Mutating a minibinder against a PIN domain protein from Nostocales

The binder covered a broad surface of its target, a PIN domain-containing protein from Nostocales. That surface took in the edge of a beta strand, a largely hydrophobic stretch across several helices, and a lysine-bearing loop. Structures and binding effects alike were predictions, obtained by evaluating modelled interfaces, and nothing was measured.

Target sequence: MRLEGRIKQAFPSALIVVPENIVQLMTNHPNDRHVLAAAVVAKANIIVTSNLKHFQDRDLAPWQIQAKSPDEFLTELYYLYPEQVIEVLQLQSQSLKKPPMSFIELLELLSREAPRFTSNIKSQI

Starting binder, 79 residues: MDFEKILKENPGFDKGKFIVDLFGGDDPADDFPGSAPKNEDDLEDYLDASDDSEEAIKARIKFDLRELALELRELLKKQ

The two are predicted to dock like this:
């Protein structure tokens, strides 16, 4: 057994490969075609990304995929499932240890990238 | 709030049919190859390699946003 194969088996998350022929079918920004192809292979309908300019609607629509910022995505998910979102956030704050963060501290950190999402939550507490 | 409009405009939202690309295309459900941190220990190693405190803060935020989205995806798949 080659050492390279044993390392990959011990850390399998690095081995999900999108076929290059699928990547080459994508028409979005060349540096992110592997991301769009991964979404197609995974049968996802949404890509959550901060780099929206690499995922124009005309390039995603043939695949029935939309790109959303983390802020937009989480804001919409909070409208749909407010109790579940709060529950997961509270559990996340309890699990963080480097450094530990309270629920409010976690919201303040996230507000730098997801300001509408966190503002909506703050208005409910 | 218009639940039916959000679901109609976003097929698969209620089934967790999304991937998260905050660390260059990392999809934790099917794990896309990359250097993205998978846990707090990996994040600490990533942050220790950074000599830019603003970059470190951004990486922390990306990690926390991704973990949030992934936990929500697992919750939605169970519905």
């Amino acid at each position: 057994m080659r050492l390279e194969g044993r390392i990959k088996q011990a850390f399998p998350s690095a081995l999900i490969v999108v076929p290059e022929n699928i990547v080459q079918l994508m028409t979005n920004h060349p540096n992110d075609r592997h991301v769009l192809a991964a979404a197609v292979v995974a049968k996802a309908n949404i890509i959550v990304t901060s780099n929206l300019k690499h995922f124009q609607d005309r390039d995603l629509a043939p695949w029935q995929i939309q790109a959303k910022s983390p802020d937009e995505f989480l804001t919409e998910l909070y409208y749909l499932y407010p109790e579940q979102v709060i529950e997961v956030l509270q559990l996340q704050s309890q699990s963080l240890k480097k450094p530990p963060m309270s629920f409010i501290e976690l919201l303040e950190l996230l507000s730098r990238e997801a300001p509408r999402f966190t503002s909506n939550i703050k208005s409910q507490i | 709030m218009d639940f039916e409009k959000i679901l109609k405009e976003n097929p698969g939202f209620d089934k967790g049919k999304f991937i998260v690309d905050l660390f260059g295309g990392d999809d934790p459900a099917d794990d896309f190859p990359g250097s993205a941190p998978k846990n707090e220990d990996d994040l600490e190693d990533y942050l220790d390699a950074s000599d830019d405190s603003e970059e470190a803060i951004k990486a922390r935020i990306k990690f926390d946003l991704r973990e949030l989205a992934l936990e929500l995806r697992e919750l939605l798949k169970k519905q």

In the starting model, the binder's first helix lay against target Y79 and L80, and its short strand paired with target I46 to V48. Its acidic second helix faced the loop around target K98, while its third helix ran across the target's helical surface. Every mutation below was made in the binder, and each mutant was built on and compared with the running best, initially this starting design.

The first mutant combined F3L, F32H and L68F and was a poorer predicted binder. In the third helix, L68 had nestled among target L74, V88, L89 and F117, and phenylalanine kept these neighbours while adding V85. Binder L3 reached target Y79 as well as L80, and position 32 had no steady contact in either form. The extra contacts did not explain the loss, which could not be assigned to any one mutation.

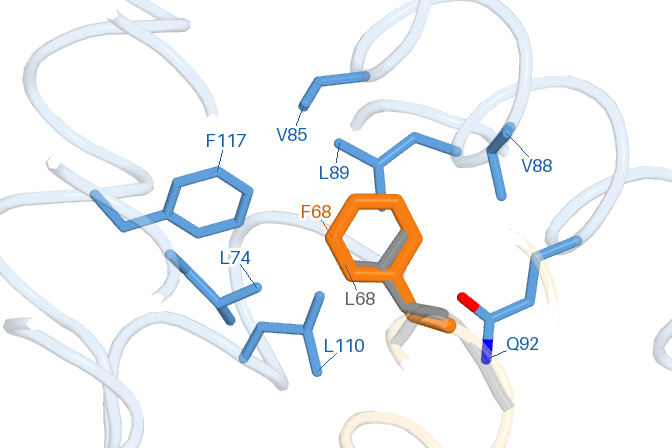
Binder L68F among target L74, V85, V88, L89 and F117, with the old side chain gray, the new one orange and target residues blue. Dashes in these pictures mark polar contacts in a single prediction; the description keeps to bonds found in a majority of the models.

F3K on its own was predicted to stabilize the complex. The phenylalanine, near the start of the first helix, had rested on target L80, whereas lysine lay against both Y79 and L80. Lysine can offer its hydrocarbon stem to a nonpolar surface while leaving its charge in water, which may have suited this edge of the interface. The mutant became the running best.

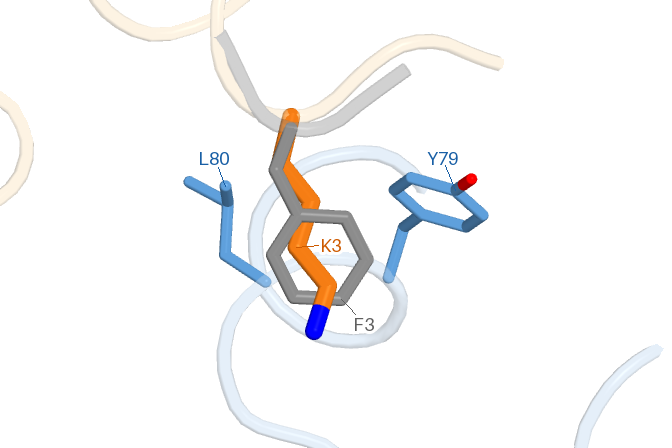
Binder F3K beside target Y79 and L80.

With E40M and L65Y together, the modelled interaction got much weaker. Binder E40 had hydrogen-bonded to the backbone of target K97 and K98, which methionine's side chain cannot do, and only the contact with L96 survived. Binder L65 had fitted between target P70, L110 and E113, but tyrosine touched just P70. The binder also shifted, losing the contacts of its L22 and the salt bridge from its D41 to target K98. Either the missing carboxylate or the bulky ring could have unsettled it.

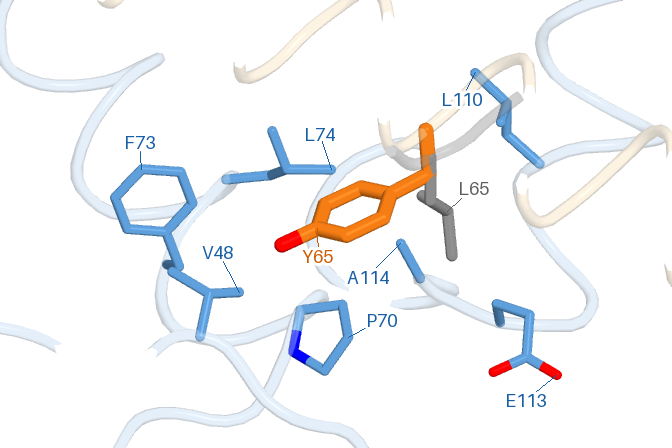
Binder L65Y with nearby target residues, including P70, L110 and E113.

R60L with E74A left predicted binding about the same. In the third helix, R60 gave up a hydrogen bond to the backbone of target K98, and leucine leaned on P99 and L109 instead. Binder position 74 made no steady contact before or after. Nonpolar packing may have made up for the lost bond, but neither mutation was kept.

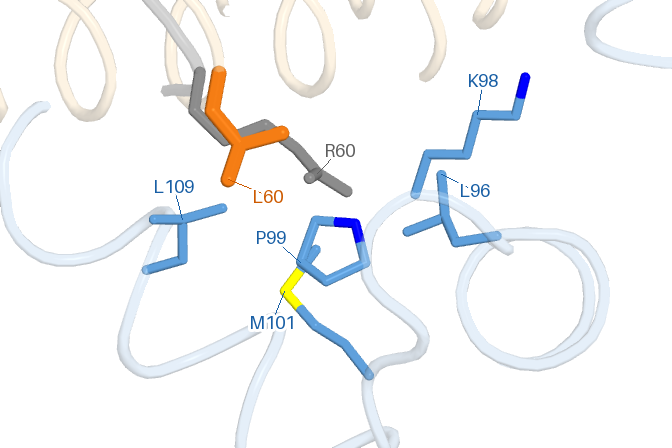
Binder R60L near target K98, P99 and L109.

The combination of K3F, D21S and D64R was predicted to diminish binding. Restoring phenylalanine at position 3 undid the earlier gain of contact with target Y79. Serine at 21, just past the binder's strand, kept the backbone bonds to target V48 and T49 and removed a negative charge close to D32. Arginine at 64 lost the aspartate's contacts with target Q92 and L106 and touched L96 instead. The binder moved, and its E40 lost its bonds to the target's K97 and K98 backbone, so several things may have outweighed the relief of charge repulsion.

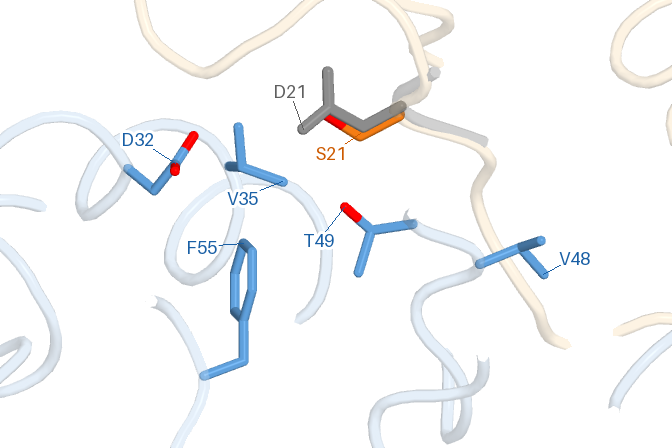
Binder D21S near target D32, V35, V48 and T49.

For I57L with L65A, the predicted effect was negative. Position 57 stayed against target R112 with either side chain. Alanine at 65, however, only grazed target L110, where leucine had reached P70, L110 and E113. An underfilled space beneath the third helix was the likelier cause, although the two mutations were not separated.

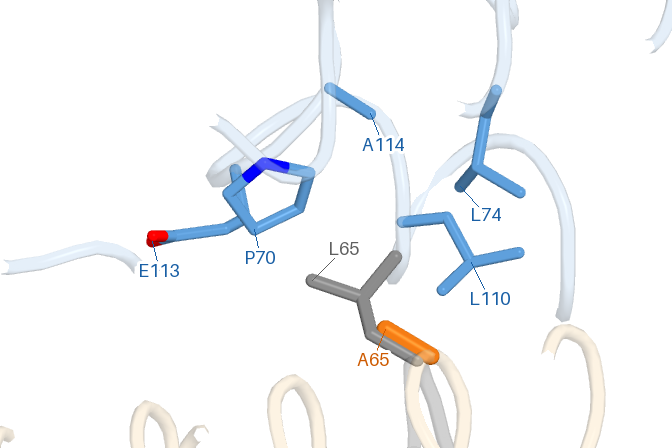
Binder L65A near target P70, L110 and E113.

L7R made no appreciable difference to the modelled interaction. Arginine lay on target L80 just as leucine had, presumably through the nonpolar part of its side chain. This spot on the first helix seemed to tolerate a long charged residue, and the running best was unchanged.

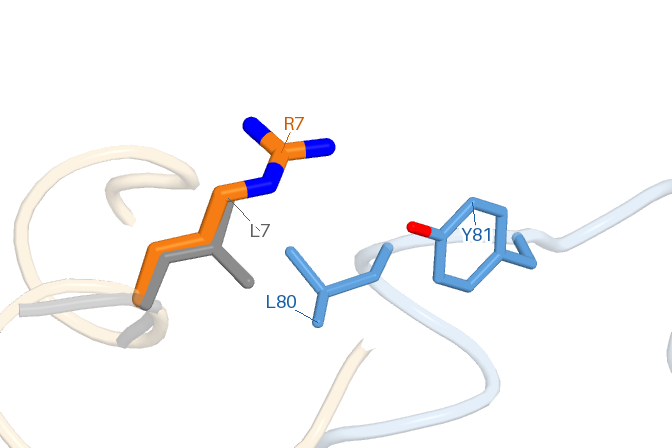
Binder L7R beside target L80 and Y81.

A mutant carrying L7E, F13Y and E71P was predicted to destabilize the complex. Binder positions 7 and 71 still touched target L80 and V88, respectively. Tyrosine at 13, in the loop before the binder's strand, kept all the phenylalanine's neighbours, reached target K68 and added a hydrogen bond to E76. These contacts gave no reason for a loss. Proline cannot donate a backbone hydrogen bond and may have strained the third helix, but that remained an inference.

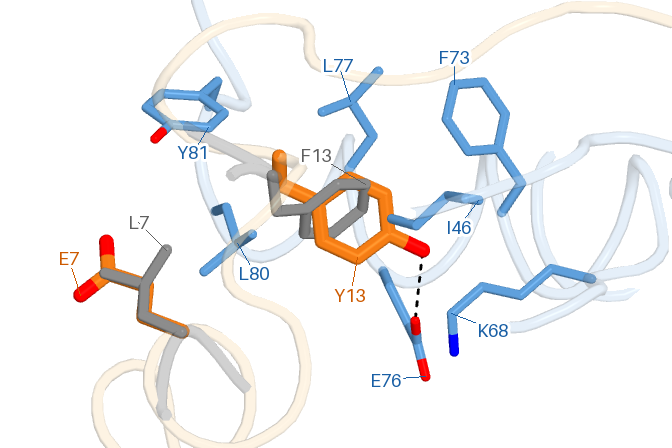
Binder F13Y and L7E with target residues including K68, F73, E76, L77 and L80.

D26F, L76F and Q79H together gave a poorer predicted binder. At the end of the third helix, phenylalanine at 76 met the same target residues as leucine, L77 and Y81. Histidine at 79 lost the glutamine's faint contact with target Y81, and the new ring at loop position 26 merely brushed H34. The larger side chains thus found little new surface, though the contacts did not reveal the source of the penalty.

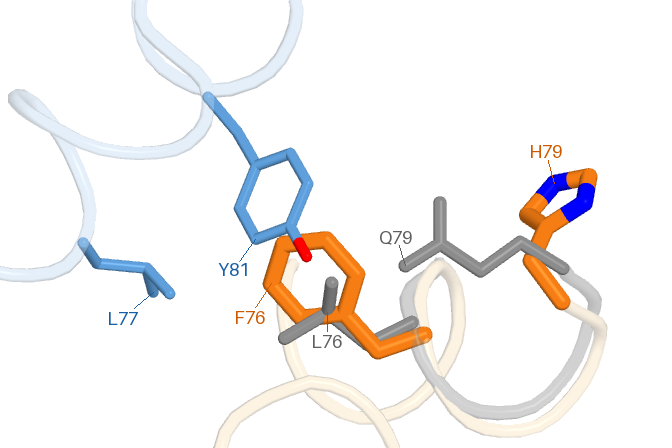
Binder L76F and Q79H near target L77 and Y81.

When D42E was paired with D64N, the modelled interaction got stronger. Position 42 had no steady target contact with either acid. In the third helix, asparagine at 64 retained the backbone hydrogen bond involving target Q92 and the packing against L106, and it added a further bond to Q92 and contact with L109. Binder R60 also settled against target L109. A neutral amide can both donate and accept hydrogen bonds and is easier to bury beside leucines than a carboxylate, making D64N the more plausible contributor, though it was not tested alone. Both mutations entered the running best.

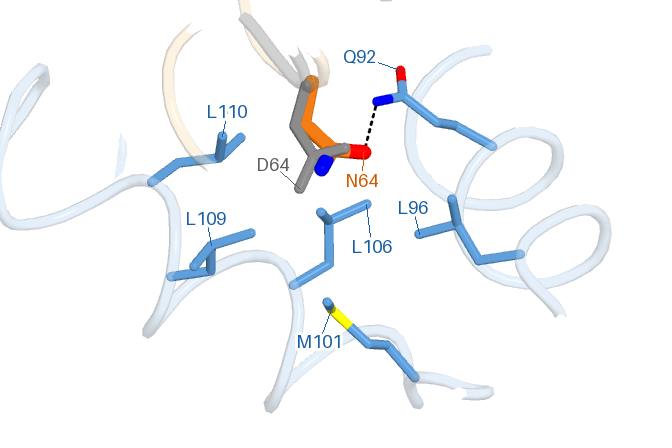
Binder D64N among target Q92, L106 and L109.

The predicted effect of K17N with D21K was neutral. Binder position 17 bonded to target N45 and I46 through its backbone, which asparagine did equally well. Lysine at 21 preserved the strand pairing and replaced the like-charge approach to target D32 with a salt bridge. A salt bridge exposed to water often yields little net benefit, which might explain the result. The pair was not carried forward.

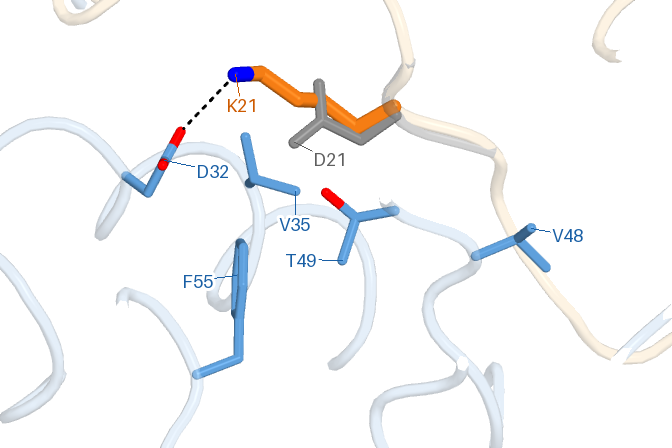
Binder D21K near target D32, V35, V48 and T49.

D26E with L68F was predicted to diminish binding. In the running best, binder D26 had formed a hydrogen bond to target H54, and the longer glutamate lost it and only skimmed N31. Phenylalanine at 68 again added target V85 to the leucine's contacts. Both mutants containing L68F had now fared worse, suggesting that leucine fitted this pocket better, but each had carried other changes.

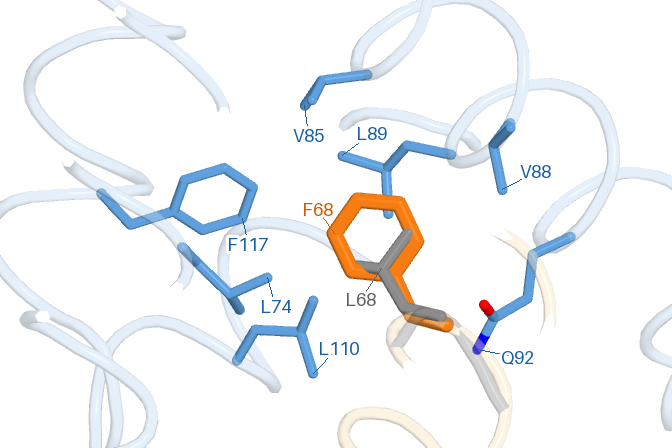
Binder L68F among target L74, V85, V88, L89, Q92 and F117.

K17F with E40W produced a far poorer predicted binder. The backbone bonds at binder position 17 were again intact. Tryptophan at 40, like methionine earlier, touched only target L96 and lost the hydrogen bonds to the K97 and K98 backbone. Salt bridges from binder D41 and E44 to target K98 disappeared too, as did a bond from binder N64 to target Q92, and a new bridge from binder D48 to K98 did not compensate. The shared pattern suggested that E40 held the second helix against this loop, although neither replacement was made alone.

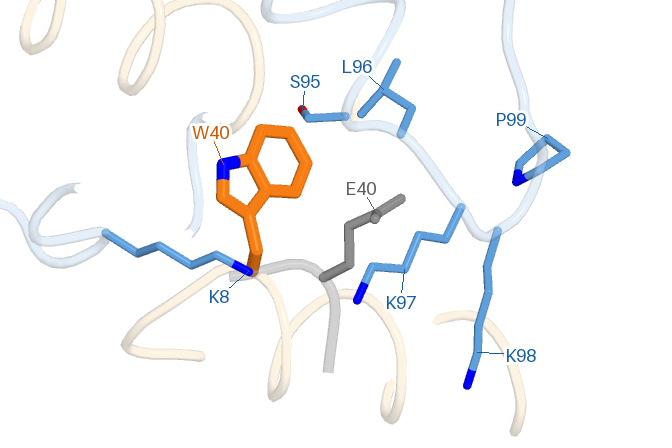
Binder E40W beside the target loop containing L96, K97, K98 and P99.

Combining K3F with K17N made the modelled interaction weaker. This time phenylalanine at 3 touched both target Y79 and L80, as lysine did, and position 17 kept its backbone bonds, so the contacts offered no explanation. K17N had been part of a neutral mutant, while F3K alone had helped, which pointed toward the loss of lysine. Its advantage apparently involved more than reaching Y79.

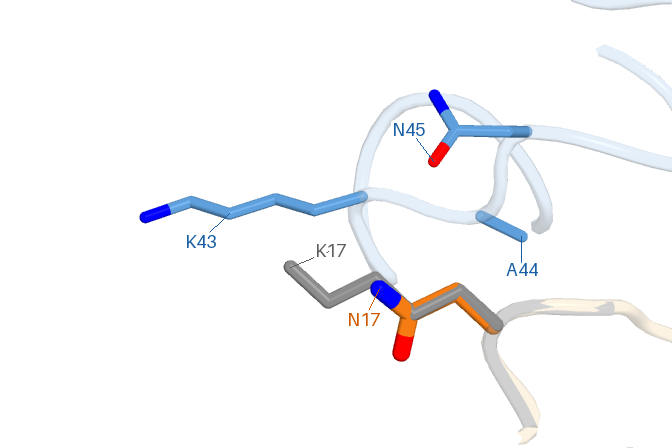
Binder K17N near target K43, A44 and N45.

M1I with R60Y had a negative predicted effect. At the binder's N-terminus, isoleucine kept a backbone hydrogen bond with target Y79 but lost the methionine's packing against it. Tyrosine at 60 spread over target P99, M101 and L109 and gave up the bond to the K98 backbone. Since the R60L mutant had lost that bond without evident cost, the ring's bulk or the change at position 1 may have mattered more.

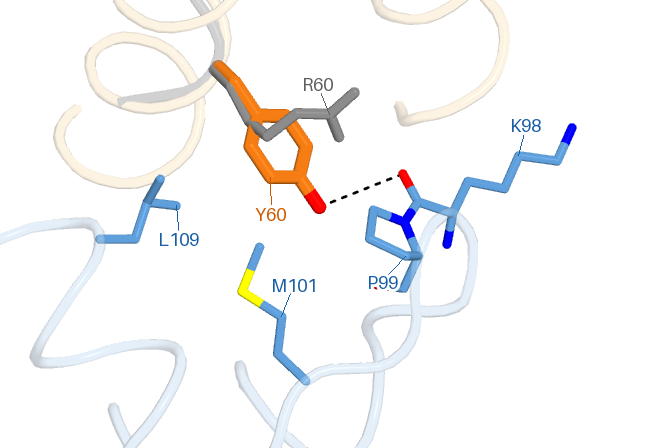
Binder R60Y near target K98, P99, M101 and L109.

F18T and K58W together were predicted to destabilize the complex severely. On the binder's strand, F18 had packed against target I46 and F73. Threonine still touched both, but it offers much less nonpolar surface, and the adjacent binder I19 lost contact with target I47. Tryptophan at 58 lay on target E113, where lysine had only brushed R112. Thinner packing beside the paired strands was a reasonable explanation, though a cost from the tryptophan could not be excluded.

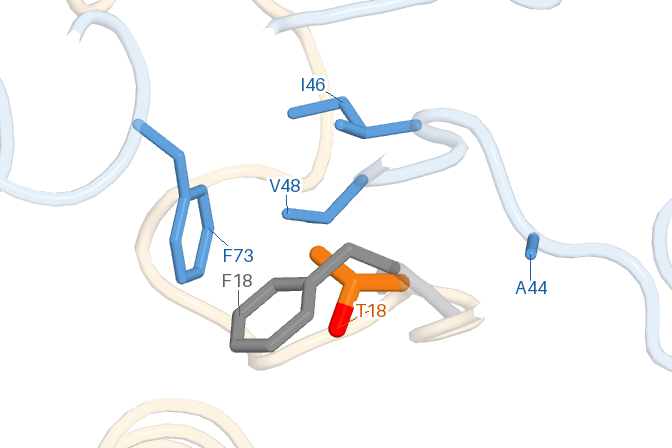
Binder F18T near target I46, V48 and F73.

D30K left the predicted strength of binding essentially unchanged. Neither aspartate nor lysine at this binder loop position made steady contact with the target, so the reversed charge probably had little to act on. It was not retained.

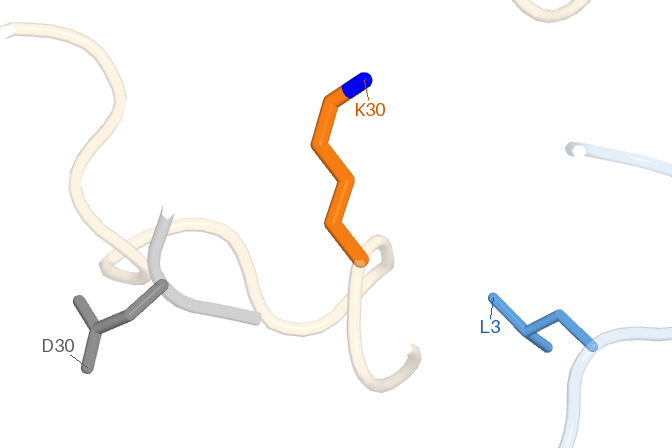
Binder D30K with target L3, the old binder laid onto the new pose.

With L22P alone, the modelled interaction got much weaker. Leucine, in the loop following the binder's strand, had packed against target T49 and P70, and proline made no steady contact at all. Besides removing that hydrophobic packing, proline may have constrained the backbone right beside the strand pairing.

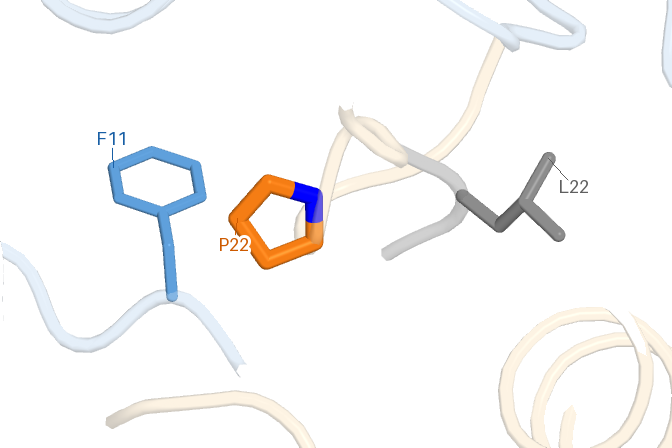
Binder L22P with target F11, the old binder laid onto the new pose.

F13I, S50L and A69L together were predicted to boost binding. Isoleucine at 13 stayed on target F73, L77 and L80 but no longer reached I46 or E76, and binder position 50 remained without steady contact. In the third helix, A69 had scarcely reached target F73, whereas leucine packed against V48, F73 and L74. Binder F18 also gained contact with target V48. Filling this hydrophobic space between the target's strand and helix was the most plausible source of the gain, although no mutant isolated it. All three mutations were kept.

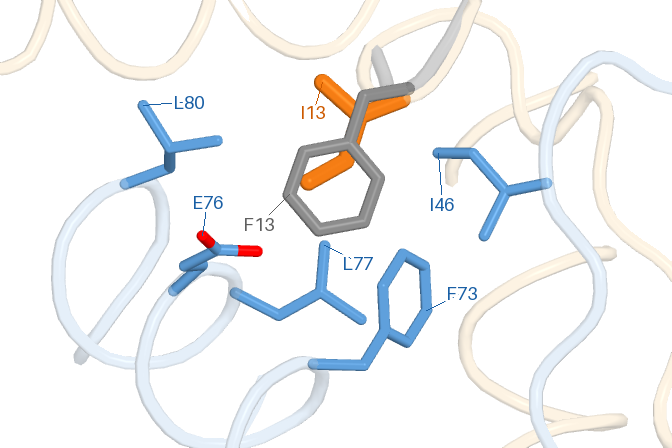
Binder F13I with target I46, F73, E76, L77 and L80.

That mutant was the best design overall. It carried F3K, F13I, D42E, S50L, D64N and A69L, had a confidently modelled interface, and was a far better predicted binder than the starting design.

Final binder: MDKEKILKENPGIDKGKFIVDLFGGDDPADDFPGSAPKNEDELEDYLDALDDSEEAIKARIKFNLRELLLELRELLKKQ

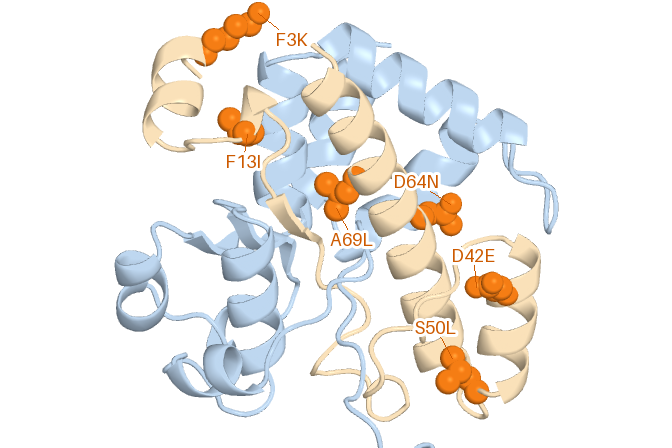
The final complex, with the target pale blue, the binder pale orange and the side chains that differ from the start as orange spheres.

Taken together, the predictions favored a binder that paired its backbone with target I46 to V48 and packed hydrophobic side chains alongside: a large one such as F18 on target I46 and F73, and L22 on target T49 and P70. Across the target's helices they favored leucines at binder positions 65, 68, 69 and 72, covering P70, F73, L74, V88 and L110. Polar groups were preferred where they had specific partners, notably binder E40 at the backbone of target K97 and K98, the acidic D41 and E44 near the K98 side chain, and a neutral amide at 64 beside target Q92. Lysine was favored over phenylalanine at binder position 3, against target Y79 and L80, while positions 7, 21 and 30 appeared to tolerate changes of charge.

The predictions argued most directly against proline at binder position 22. Less certainly, because the mutations came in groups, they disfavored hydrophobic replacements for E40, small side chains at 18 or 65, aromatic rings at 65 or 68, and proline within the third helix. Side chains that matched the available space generally did better in the models than those that simply touched more of the target.